# Mutating a nanobody against sporulation protein YabP

The target is sporulation protein YabP from Bacillota: MYDEKREEKSPSSAKSPHILTLENRHQLRATGVSNVDSFDEQTVVVYTSLGQLVVRGEELQIEKLNVETGELTLTGTVASMTYVGDEKRGRPLSRLFR

The starting nanobody, numbered sequentially along its chain: QVQLVESGGGLVQPGGSLRLSCAASGFEFSVYRMNWYRQVPGQGLEWVTSISEDGRTRYADSVKGRFTVSRDNPKSTVSLQMNSLKPEDTGVYYCMAQQRGYFGGVHWGQGTQVTVSS

Predicted starting complex, target first:
Amino acid sequence: MYDEKREEKSPSSAKSPHILTLENRHQLRATGVSNVDSFDEQTVVVYTSLGQLVVRGEELQIEKLNVETGELTLTGTVASMTYVGDEKRGRPLSRLFR
Amino acid sequence: QVQLVESGGGLVQPGGSLRLSCAASGFEFSVYRMNWYRQVPGQGLEWVTSISEDGRTRYADSVKGRFTVSRDNPKSTVSLQMNSLKPEDTGVYYCMAQQRGYFGGVHWGQGTQVTVSS
């Protein structure tokens, strides 16, 4: 039993394809997800390899998240999916008013 | 500073029970939705259950009827009673706090190990 070694080759999601699969507006599966920024029952915000994805709906819940493989499963009633501002992460517009 | 500390994990035989606890500090616990996630070997994090600030609960299908989540706002704790445990319940259990309608307010604990095996 080898549970002390964590340095095996980790999967890199930096170049993994980003794919969304939405079934019946109820289950959204995503690849190419690097992290979750925030979520509640009406809004889920995640970072993907292609930008920040905002999912809106009702009764949203992140069911599974594996940042090592870049996979996320979200359930609930999905109303919209929007990529926020072709902006690169780390440059929010609020800094322009300084 | 925000802290979430899970406890109560251990080794248990199939069919056994464990009670997990998560002690919270550094934020206004009563306005946070509390969640339990588990990291399953080889599969990443999996949602287990949630309890809203007003006490409403939701459960993953795989644990309904076996697990019960509860919260004690005066003590800033959330608990997970796990009954009829199965080997597939093995994993590291994390509590997670999120404030409804507040982005960037997600806080994670460091986890407690649950192992179900004979």
């Amino acid at each position: 039993m080898y549970d002390e070694k964590r340095e095996e080759k980790s999967p890199s999601s930096a170049k993994s394809p980003h794919i969304l699969t939405l079934e019946n507006r109820h289950q959204l599966r995503a690849t190419g997800v690097s992290n979750v920024d925030s979520f509640d029952e009406q809004t889920v915000v995640v970072y993907t390899s292609l930008g920040q994805l905002v999912v809106r709906g009702e009764e949203l819940q992140i069911e599974k998240l594996n940042v090592e493989t870049g996979e996320l499963t979200l359930t609930g009633t999905v109303a919209s999916m929007t990529y926020v501002g072709d902006e690169k992460r780390g440059r929010p517009l609020s800094r322009l008013f300084r | 500073q925000v802290q979430l500390v899970e406890s109560g994990g251990g080794l248990v035989q199939p069919g056994g029970s464990l009670r997990l606890s998560c002690a919270a500090s550094g934020f206004e616990f009563s306005v946070y939705r509390m969640n339990w996630y588990r990291q399953v070997p080889g599969q990443g994090l999996e949602w287990v259950t949630s309890i809203s600030e007003d006490g409403r609960t939701r459960y993953a299908d795989s644990v309904k009827g076996r697990f019960t989540v509860s919260r004690d706002n005066p003590k800033s704790t959330v608990s997970l009673q796990m009954n009829s445990l199965k080997p597939e319940d093995t994993g590291v259990y994390y509590c997670m706090a999120q404030q409804r309608g507040y982005f960037g307010g997600v806080h994670w604990g460091q986890g407690t190990q649950v192992t179900v095996s004979s």

All structures and binding outcomes here are computed predictions, and none has been checked by experiment.

1. The first candidate has serine in place of Arg33 in CDR1. The arginine lies against target Glu41, forms a salt bridge with it and hydrogen-bonds to target Gln61. In terms of predicted binding, this is a step backward from the parent, meaning the best design so far. The variant has no reliable placement on the target, probably because a short, neutral serine cannot replace the arginine's reach or charge.

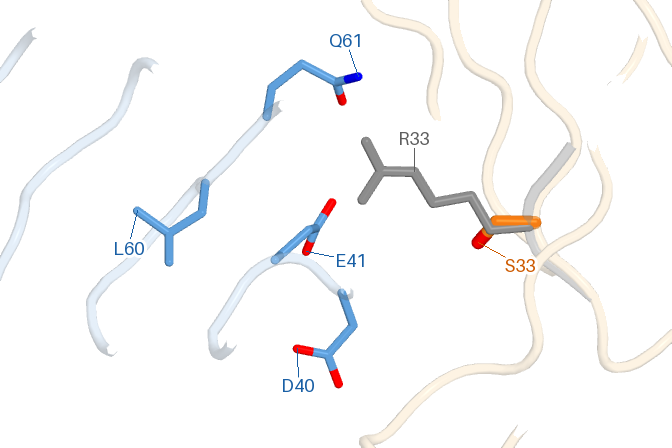
Serine (orange) in place of Arg33 (gray), laid onto the parent's pose, with target Asp40, Glu41, Leu60 and Gln61 in blue. These views use one predicted model apiece and draw its polar contacts as dashes; the discussion ignores those that don't recur across predictions.

2. Next comes aspartate in place of Asn35, a CDR1 residue that only grazes target Gln61. The modelled interaction is about as strong as in the parent, so the mutation is not kept. Asp35 gains a hydrogen bond to that glutamine while binder Arg100 stops resting against target Glu41, and the two changes may cancel.

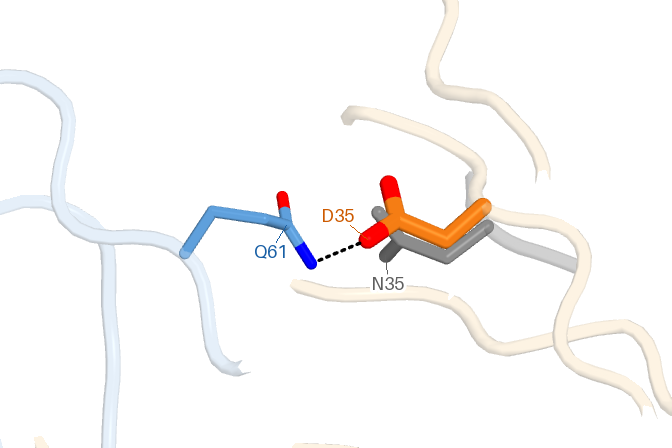
Aspartate in place of Asn35, with target Gln61.

3. Consider aspartate in place of Asn35 together with proline in place of Phe103. The asparagine skims target Gln61, and the CDR3 phenylalanine rests on target Thr43 and Val45. The pair is predicted to worsen binding, and no dependable pose emerges. Since the aspartate alone is neutral, the likely cause is the proline or its pairing with aspartate, perhaps because this parent's loop adapts poorly to a stiffer backbone.

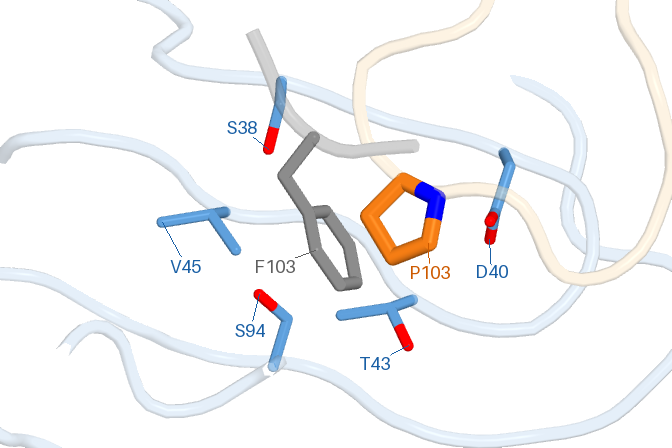
Proline in place of Phe103, with target Ser38, Asp40, Thr43 and Val45.

4. With leucine in place of Phe103, the same ring over target Thr43 and Val45 gives way to a smaller hydrophobic group. This candidate is expected to associate about as readily as the parent, which stays. Leu103 sits against target Ser38 instead, and binder Arg100 loses its salt bridge to target Glu41. An aromatic ring therefore seems dispensable at this position.

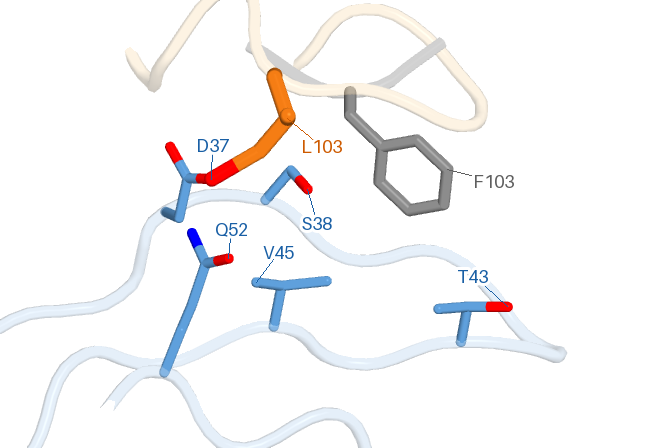
Leucine in place of Phe103, with target Asp37, Ser38, Thr43 and Val45.

5. The mutation here is histidine in place of Arg58, a CDR2 residue in faint contact with target Glu59 and Gln61. The computed outcome is a decline in binding, with no trustworthy pose to inspect. Such light contacts hardly explain the loss, though arginine's positive charge may help near this acidic surface, and histidine is mostly uncharged at neutral pH.

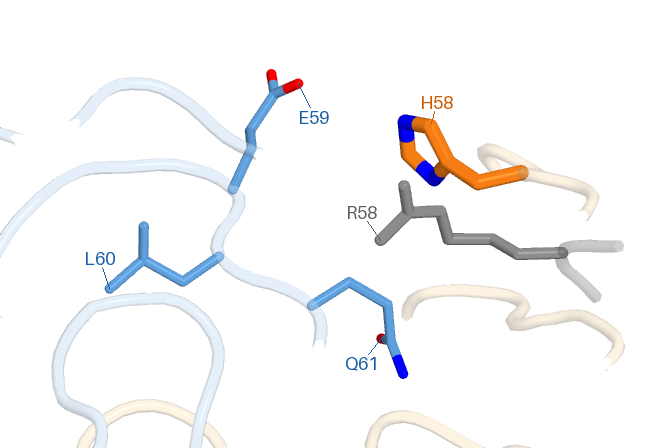
Histidine in place of Arg58, with target Glu59, Leu60 and Gln61.

6. This candidate puts tryptophan in place of Gln98, which reaches from CDR3 to lie against target Phe39 and Asp40. For predicted binding, it is a setback relative to the parent. The complex cannot be modelled with confidence. A plausible reading is that the rigid, bulky indole does not fit a space that suits a slim polar side chain.

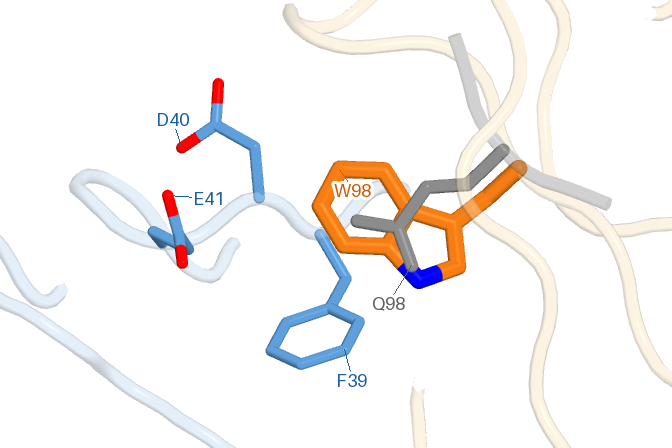
Tryptophan in place of Gln98, with target Phe39, Asp40 and Glu41.

7. Two mutations come together: tyrosine in place of Arg33 and histidine in place of Arg58. The first arginine bonds with target Glu41 and Gln61, and the second brushes target Glu59 and Gln61. The predicted hold on the target is weaker than the parent's, and the pose is uncertain. Removing two positive charges probably suits this acidic site poorly, but the histidine is already unfavorable alone, so the tyrosine's share is unknown.

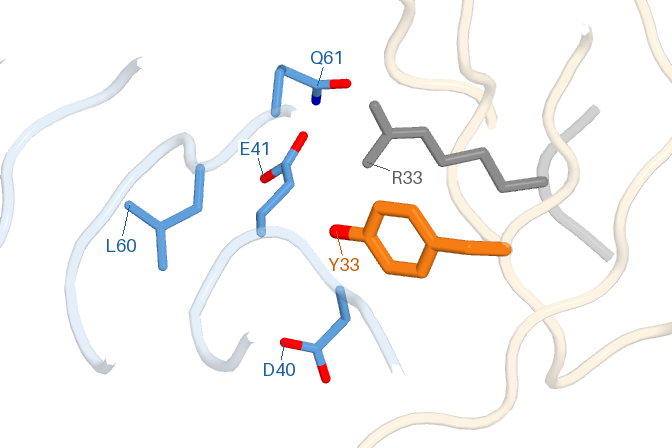
Tyrosine in place of Arg33, with target Asp40, Glu41, Leu60 and Gln61.

8. Take arginine in place of Ser52 in CDR2, along with asparagine in place of Val106 in CDR3. The serine has no lasting target contact, and the valine just reaches target Phe39. Together the mutations greatly improve predicted binding, and this candidate becomes the parent. Asn106 lies against target Phe39 and hydrogen-bonds to its backbone, which a valine side chain cannot do. Arg52 lightly touches target Glu41, while binder Arg100 no longer presses on that glutamate. Both the hydrogen bond and the added charge could help, and this candidate does not separate them.

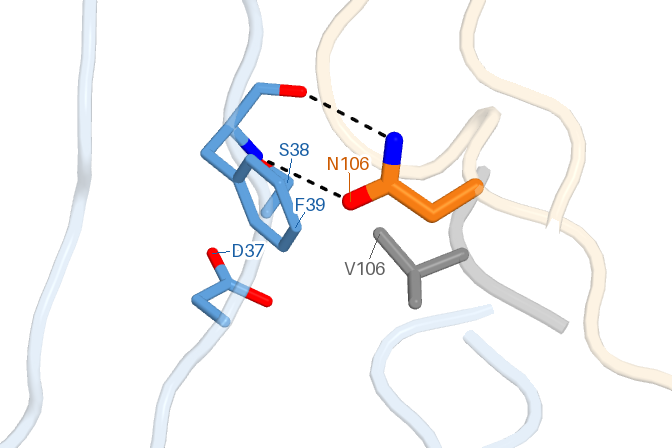
Asparagine in place of Val106, with target Asp37, Ser38 and Phe39.

9. The new parent receives phenylalanine in place of Arg58, which now has glancing contacts with target Glu59, Gln61 and Thr75. The variant is predicted to associate less readily than the parent. Phe58 finds no consistent partner on the target. As with histidine, a ring seems a poor substitute for a long cationic side chain beside this polar patch.

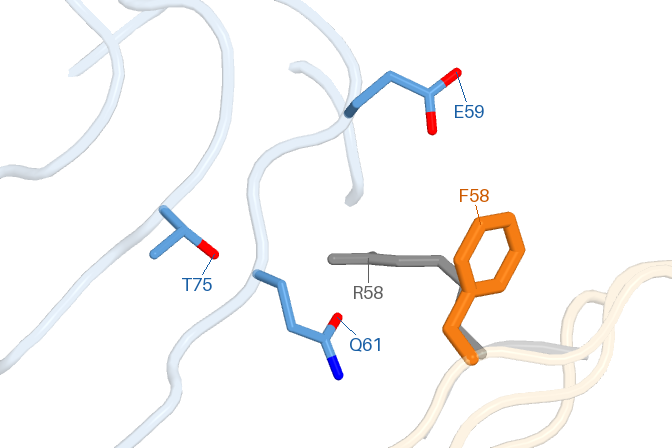
Phenylalanine in place of Arg58, with target Glu59, Gln61 and Thr75.

10. The binder gets aspartate in place of Asn106, the residue that rests on target Phe39 and bonds to its backbone. The result is a drop in predicted binding. Asp106 loses both interactions and merely brushes target Ser38. The two side chains are nearly the same shape, so the likely problem is the loss of the amide's hydrogen-bond donor, the added negative charge, or both.

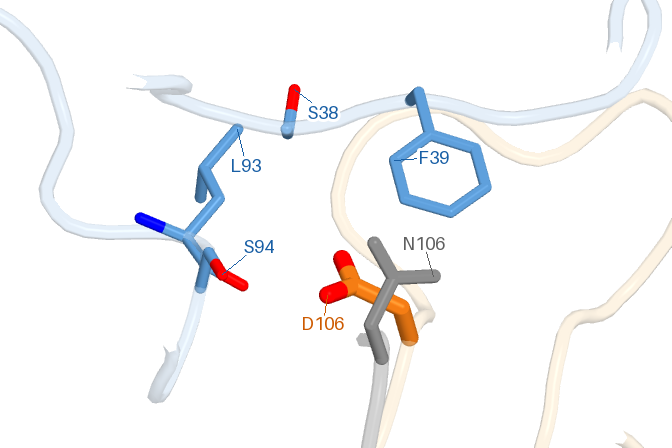
Aspartate in place of Asn106, with target Ser38, Phe39, Leu93 and Ser94.

11. In CDR2, glutamine goes in place of Ser50, which scarcely reaches target Gln61. In terms of modelled binding, this is a step down from the parent. Yet Gln50 hydrogen-bonds to target Gln61, and binder Asn35 now does too. The contacts do not explain the result, although burying a larger polar group may cost more than the new bonds repay.

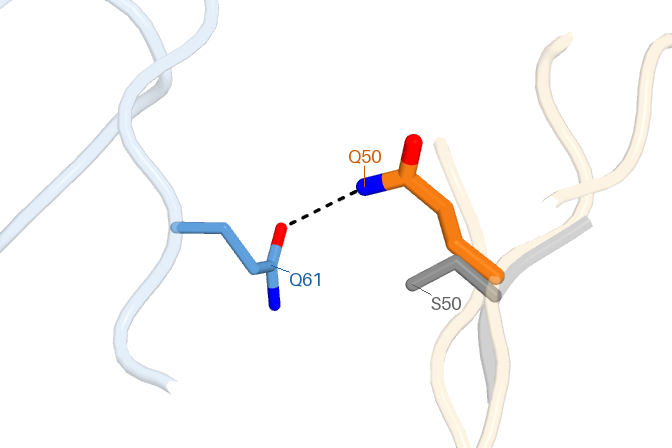
Glutamine in place of Ser50, with target Gln61.

12. Here tyrosine stands in place of Arg52, whose only contact is a light one with target Glu41. The computed interaction is weaker than in the parent. Tyr52 touches that glutamate just as lightly, and binder Asn106 loses its close fit against target Phe39. This suggests that position 52 contributes through charge, which bulk alone cannot supply.

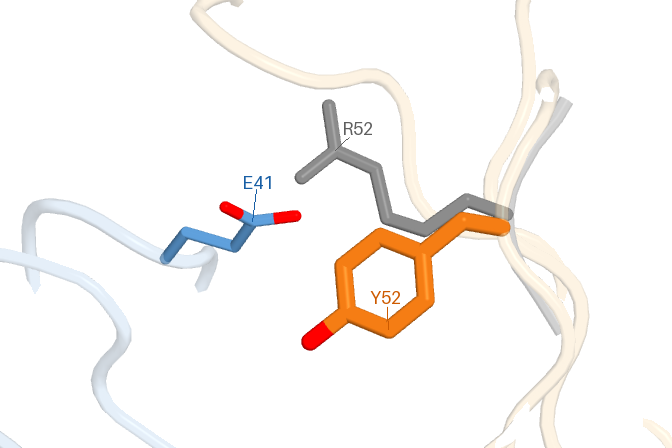
Tyrosine in place of Arg52, with target Glu41.

13. Consider tyrosine in place of Gly101, a CDR3 residue whose backbone hydrogen-bonds to target Asp40. It leaves predicted binding about where it is and is not carried forward. Tyr101 trades that bond for contact with target Gln42. Binder Phe103 also settles onto target Phe39, while binder Gln98 and Asn106 lose their packing against target Asp40 and Phe39, respectively. The loop appears to exchange contacts with no net benefit.

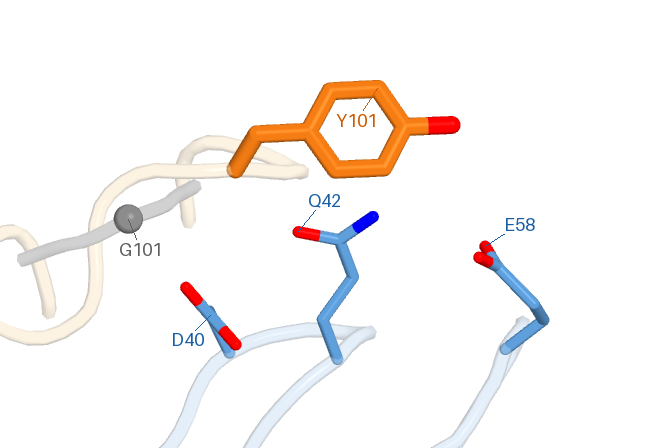
Tyrosine in place of Gly101, with target Asp40, Gln42 and Glu58.

14. This candidate combines histidine in place of Arg100 with lysine in place of Gly104, both in CDR3. The arginine skims target Asp40 and Glu41, and the glycine backbone hydrogen-bonds to target Ser38. The variant is expected to bind less readily than the parent. His100 lies against target Glu41 and hydrogen-bonds to it, but Lys104 has no stable contact, and binder Asn106 stops packing against target Phe39. The loop may need glycine's flexibility, though neither mutation is tested alone.

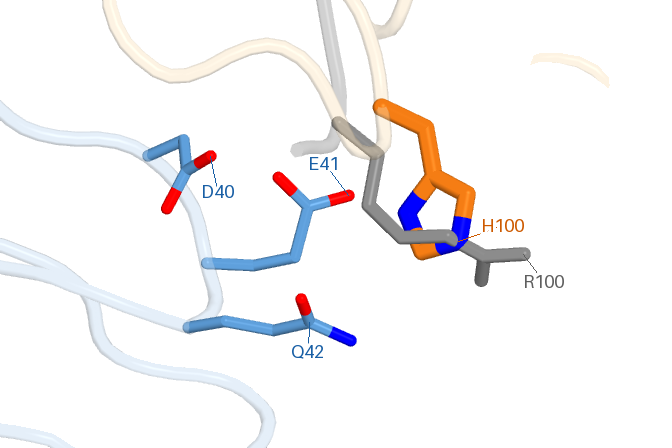
Histidine in place of Arg100, with target Asp40, Glu41 and Gln42.

15. Aspartate in place of Asn35 returns, now in a parent carrying Arg52 and Asn106, where the asparagine still only grazes target Gln61. The predicted outcome is an improvement, and this candidate becomes the parent. Asp35 touches the glutamine just as faintly, and binder Phe103 comes off target Thr43, so the contacts do not account for the gain. One possibility is that the carboxylate helps organize the binder's arginines once Arg52 is present, which would fit its neutral effect in candidate 2.

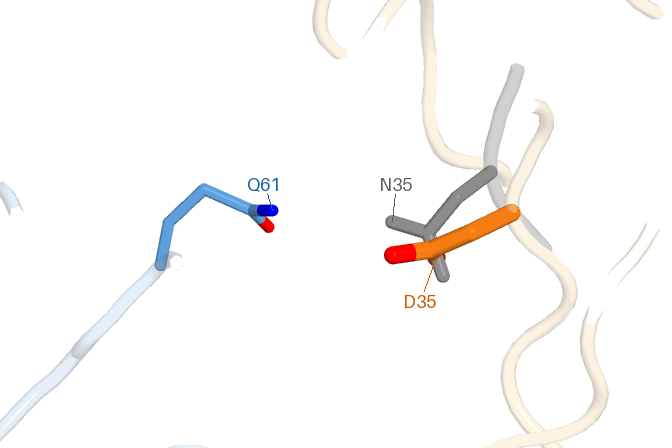
Aspartate in place of Asn35, with target Gln61.

16. Next is asparagine in place of Arg52, which in the current parent forms a salt bridge with target Glu41. For computed binding, the mutation is a step backward. Asn52 makes no persistent contact and the pose shifts, bringing binder Tyr37 against target Phe39 and binder Arg100 into a salt bridge with target Glu41. These gains apparently fail to compensate, and together with the tyrosine result this points to a preference for positive charge at position 52.

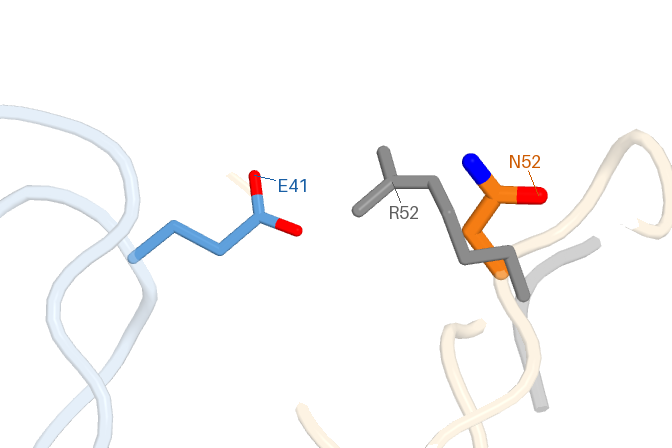
Asparagine in place of Arg52, with target Glu41.

17. This candidate has proline in place of Asp35, whose contact with target Gln61 is marginal. The predicted interaction is far weaker than in the parent. Pro35 has no regular target contact, although binder Gln98 gains packing against target Phe39 and a hydrogen bond to its backbone, and binder Phe103 returns to target Thr43. The damage may be internal, since proline removes the charge and lacks the backbone NH that normally helps hold this nanobody strand in its sheet.

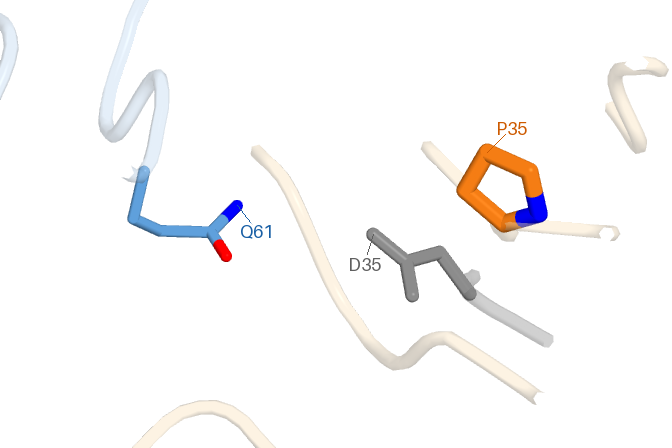
Proline in place of Asp35, with target Gln61.

18. Now take glutamate in place of Arg33, which has a salt bridge to target Glu41 and a hydrogen bond to target Gln61. The mutation sharply worsens predicted binding and leaves no credible pose. Charge reversal probably turns attraction to target Glu41 into repulsion, consistent with the losses in both earlier candidates lacking this arginine.

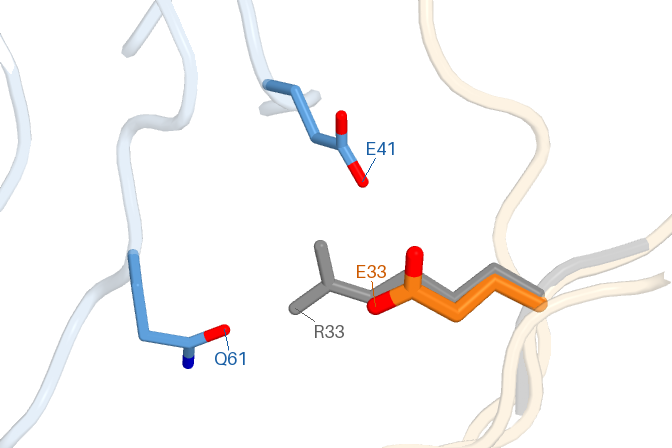
Glutamate in place of Arg33, laid onto the parent's pose, with target Glu41 and Gln61.

19. Proline goes in place of Phe103, which has no sustained target contact in this parent. The variant is predicted to associate more readily, and the mutation is kept. Pro103 nestles against target Ser38, Phe39, Asp40 and Thr43, and its backbone hydrogen-bonds to that of target Phe39. Binder Tyr37 also gains contact with target Phe39, while binder Asn106 loses its packing there. Binder Arg100 now lies against target Gln42 and forms a salt bridge with target Glu58. Proline may fix CDR3 in a shape that matches the target strand. Candidate 3 has the same Asp35 and Pro103 yet loses ground, so the benefit seems to depend on Arg52, Asn106 or both.

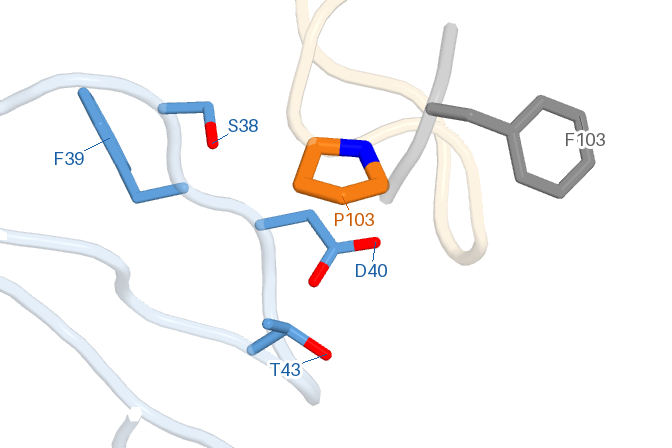
Proline in place of Phe103, with the parent laid onto the new pose beside target Ser38, Phe39, Asp40 and Thr43.

Candidate 19 is the best design overall, with a confidently modelled interface and far better predicted binding than the starting nanobody. It carries aspartate in place of Asn35, arginine in place of Ser52, proline in place of Phe103 and asparagine in place of Val106.

Its sequence is: QVQLVESGGGLVQPGGSLRLSCAASGFEFSVYRMDWYRQVPGQGLEWVTSIREDGRTRYADSVKGRFTVSRDNPKSTVSLQMNSLKPEDTGVYYCMAQQRGYPGGNHWGQGTQVTVSS

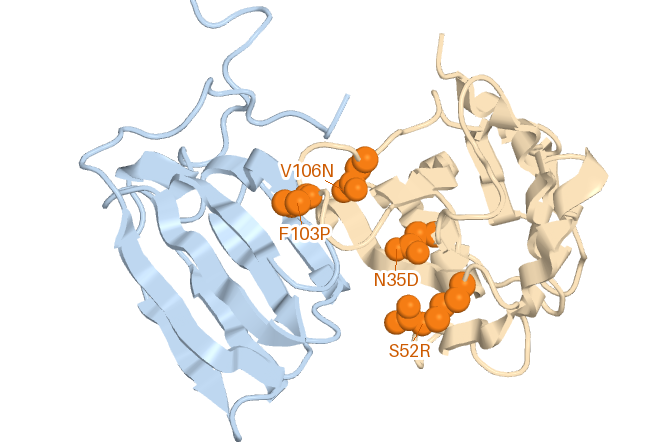
The whole final complex, with YabP in pale blue, the nanobody in pale orange and its Asp35, Arg52, Pro103 and Asn106 side chains as orange spheres.

Against YabP, the predictions favor long, positively charged side chains around target Glu41. Binder Arg33, Arg52 and Arg100 all form salt bridges with it, while Arg33 also reaches target Gln61 and Arg100 reaches target Glu58. Arginine is preferred at binder position 58 as well, despite its faint contacts.

Around target Phe39 and Asp40, they favor a close fit with hydrogen bonds involving the backbone. Binder Tyr37, Met96, Pro103 and Trp108 supply nonpolar surface against the phenylalanine, and the neutral amide of binder Asn106 bonds to its backbone. Binder Gln98 lies against the aspartate, which also bonds to the backbones of binder Gly101 and Tyr102. In the nanobody framework, Leu45 and Trp47 pair backbone to backbone with target Leu65 and Glu63 in both the starting and final designs, though no candidate tests them.

The predictions argue against neutral or acidic replacements for the binder's arginines, especially glutamate at 33, and against proline at 35, glutamine at 50, tryptophan at 98 and aspartate at 106. They favor Asp35 and Pro103 only in designs that already carry Arg52 and Asn106, so a mutation that does nothing or does harm in one parent can be worth trying again in another.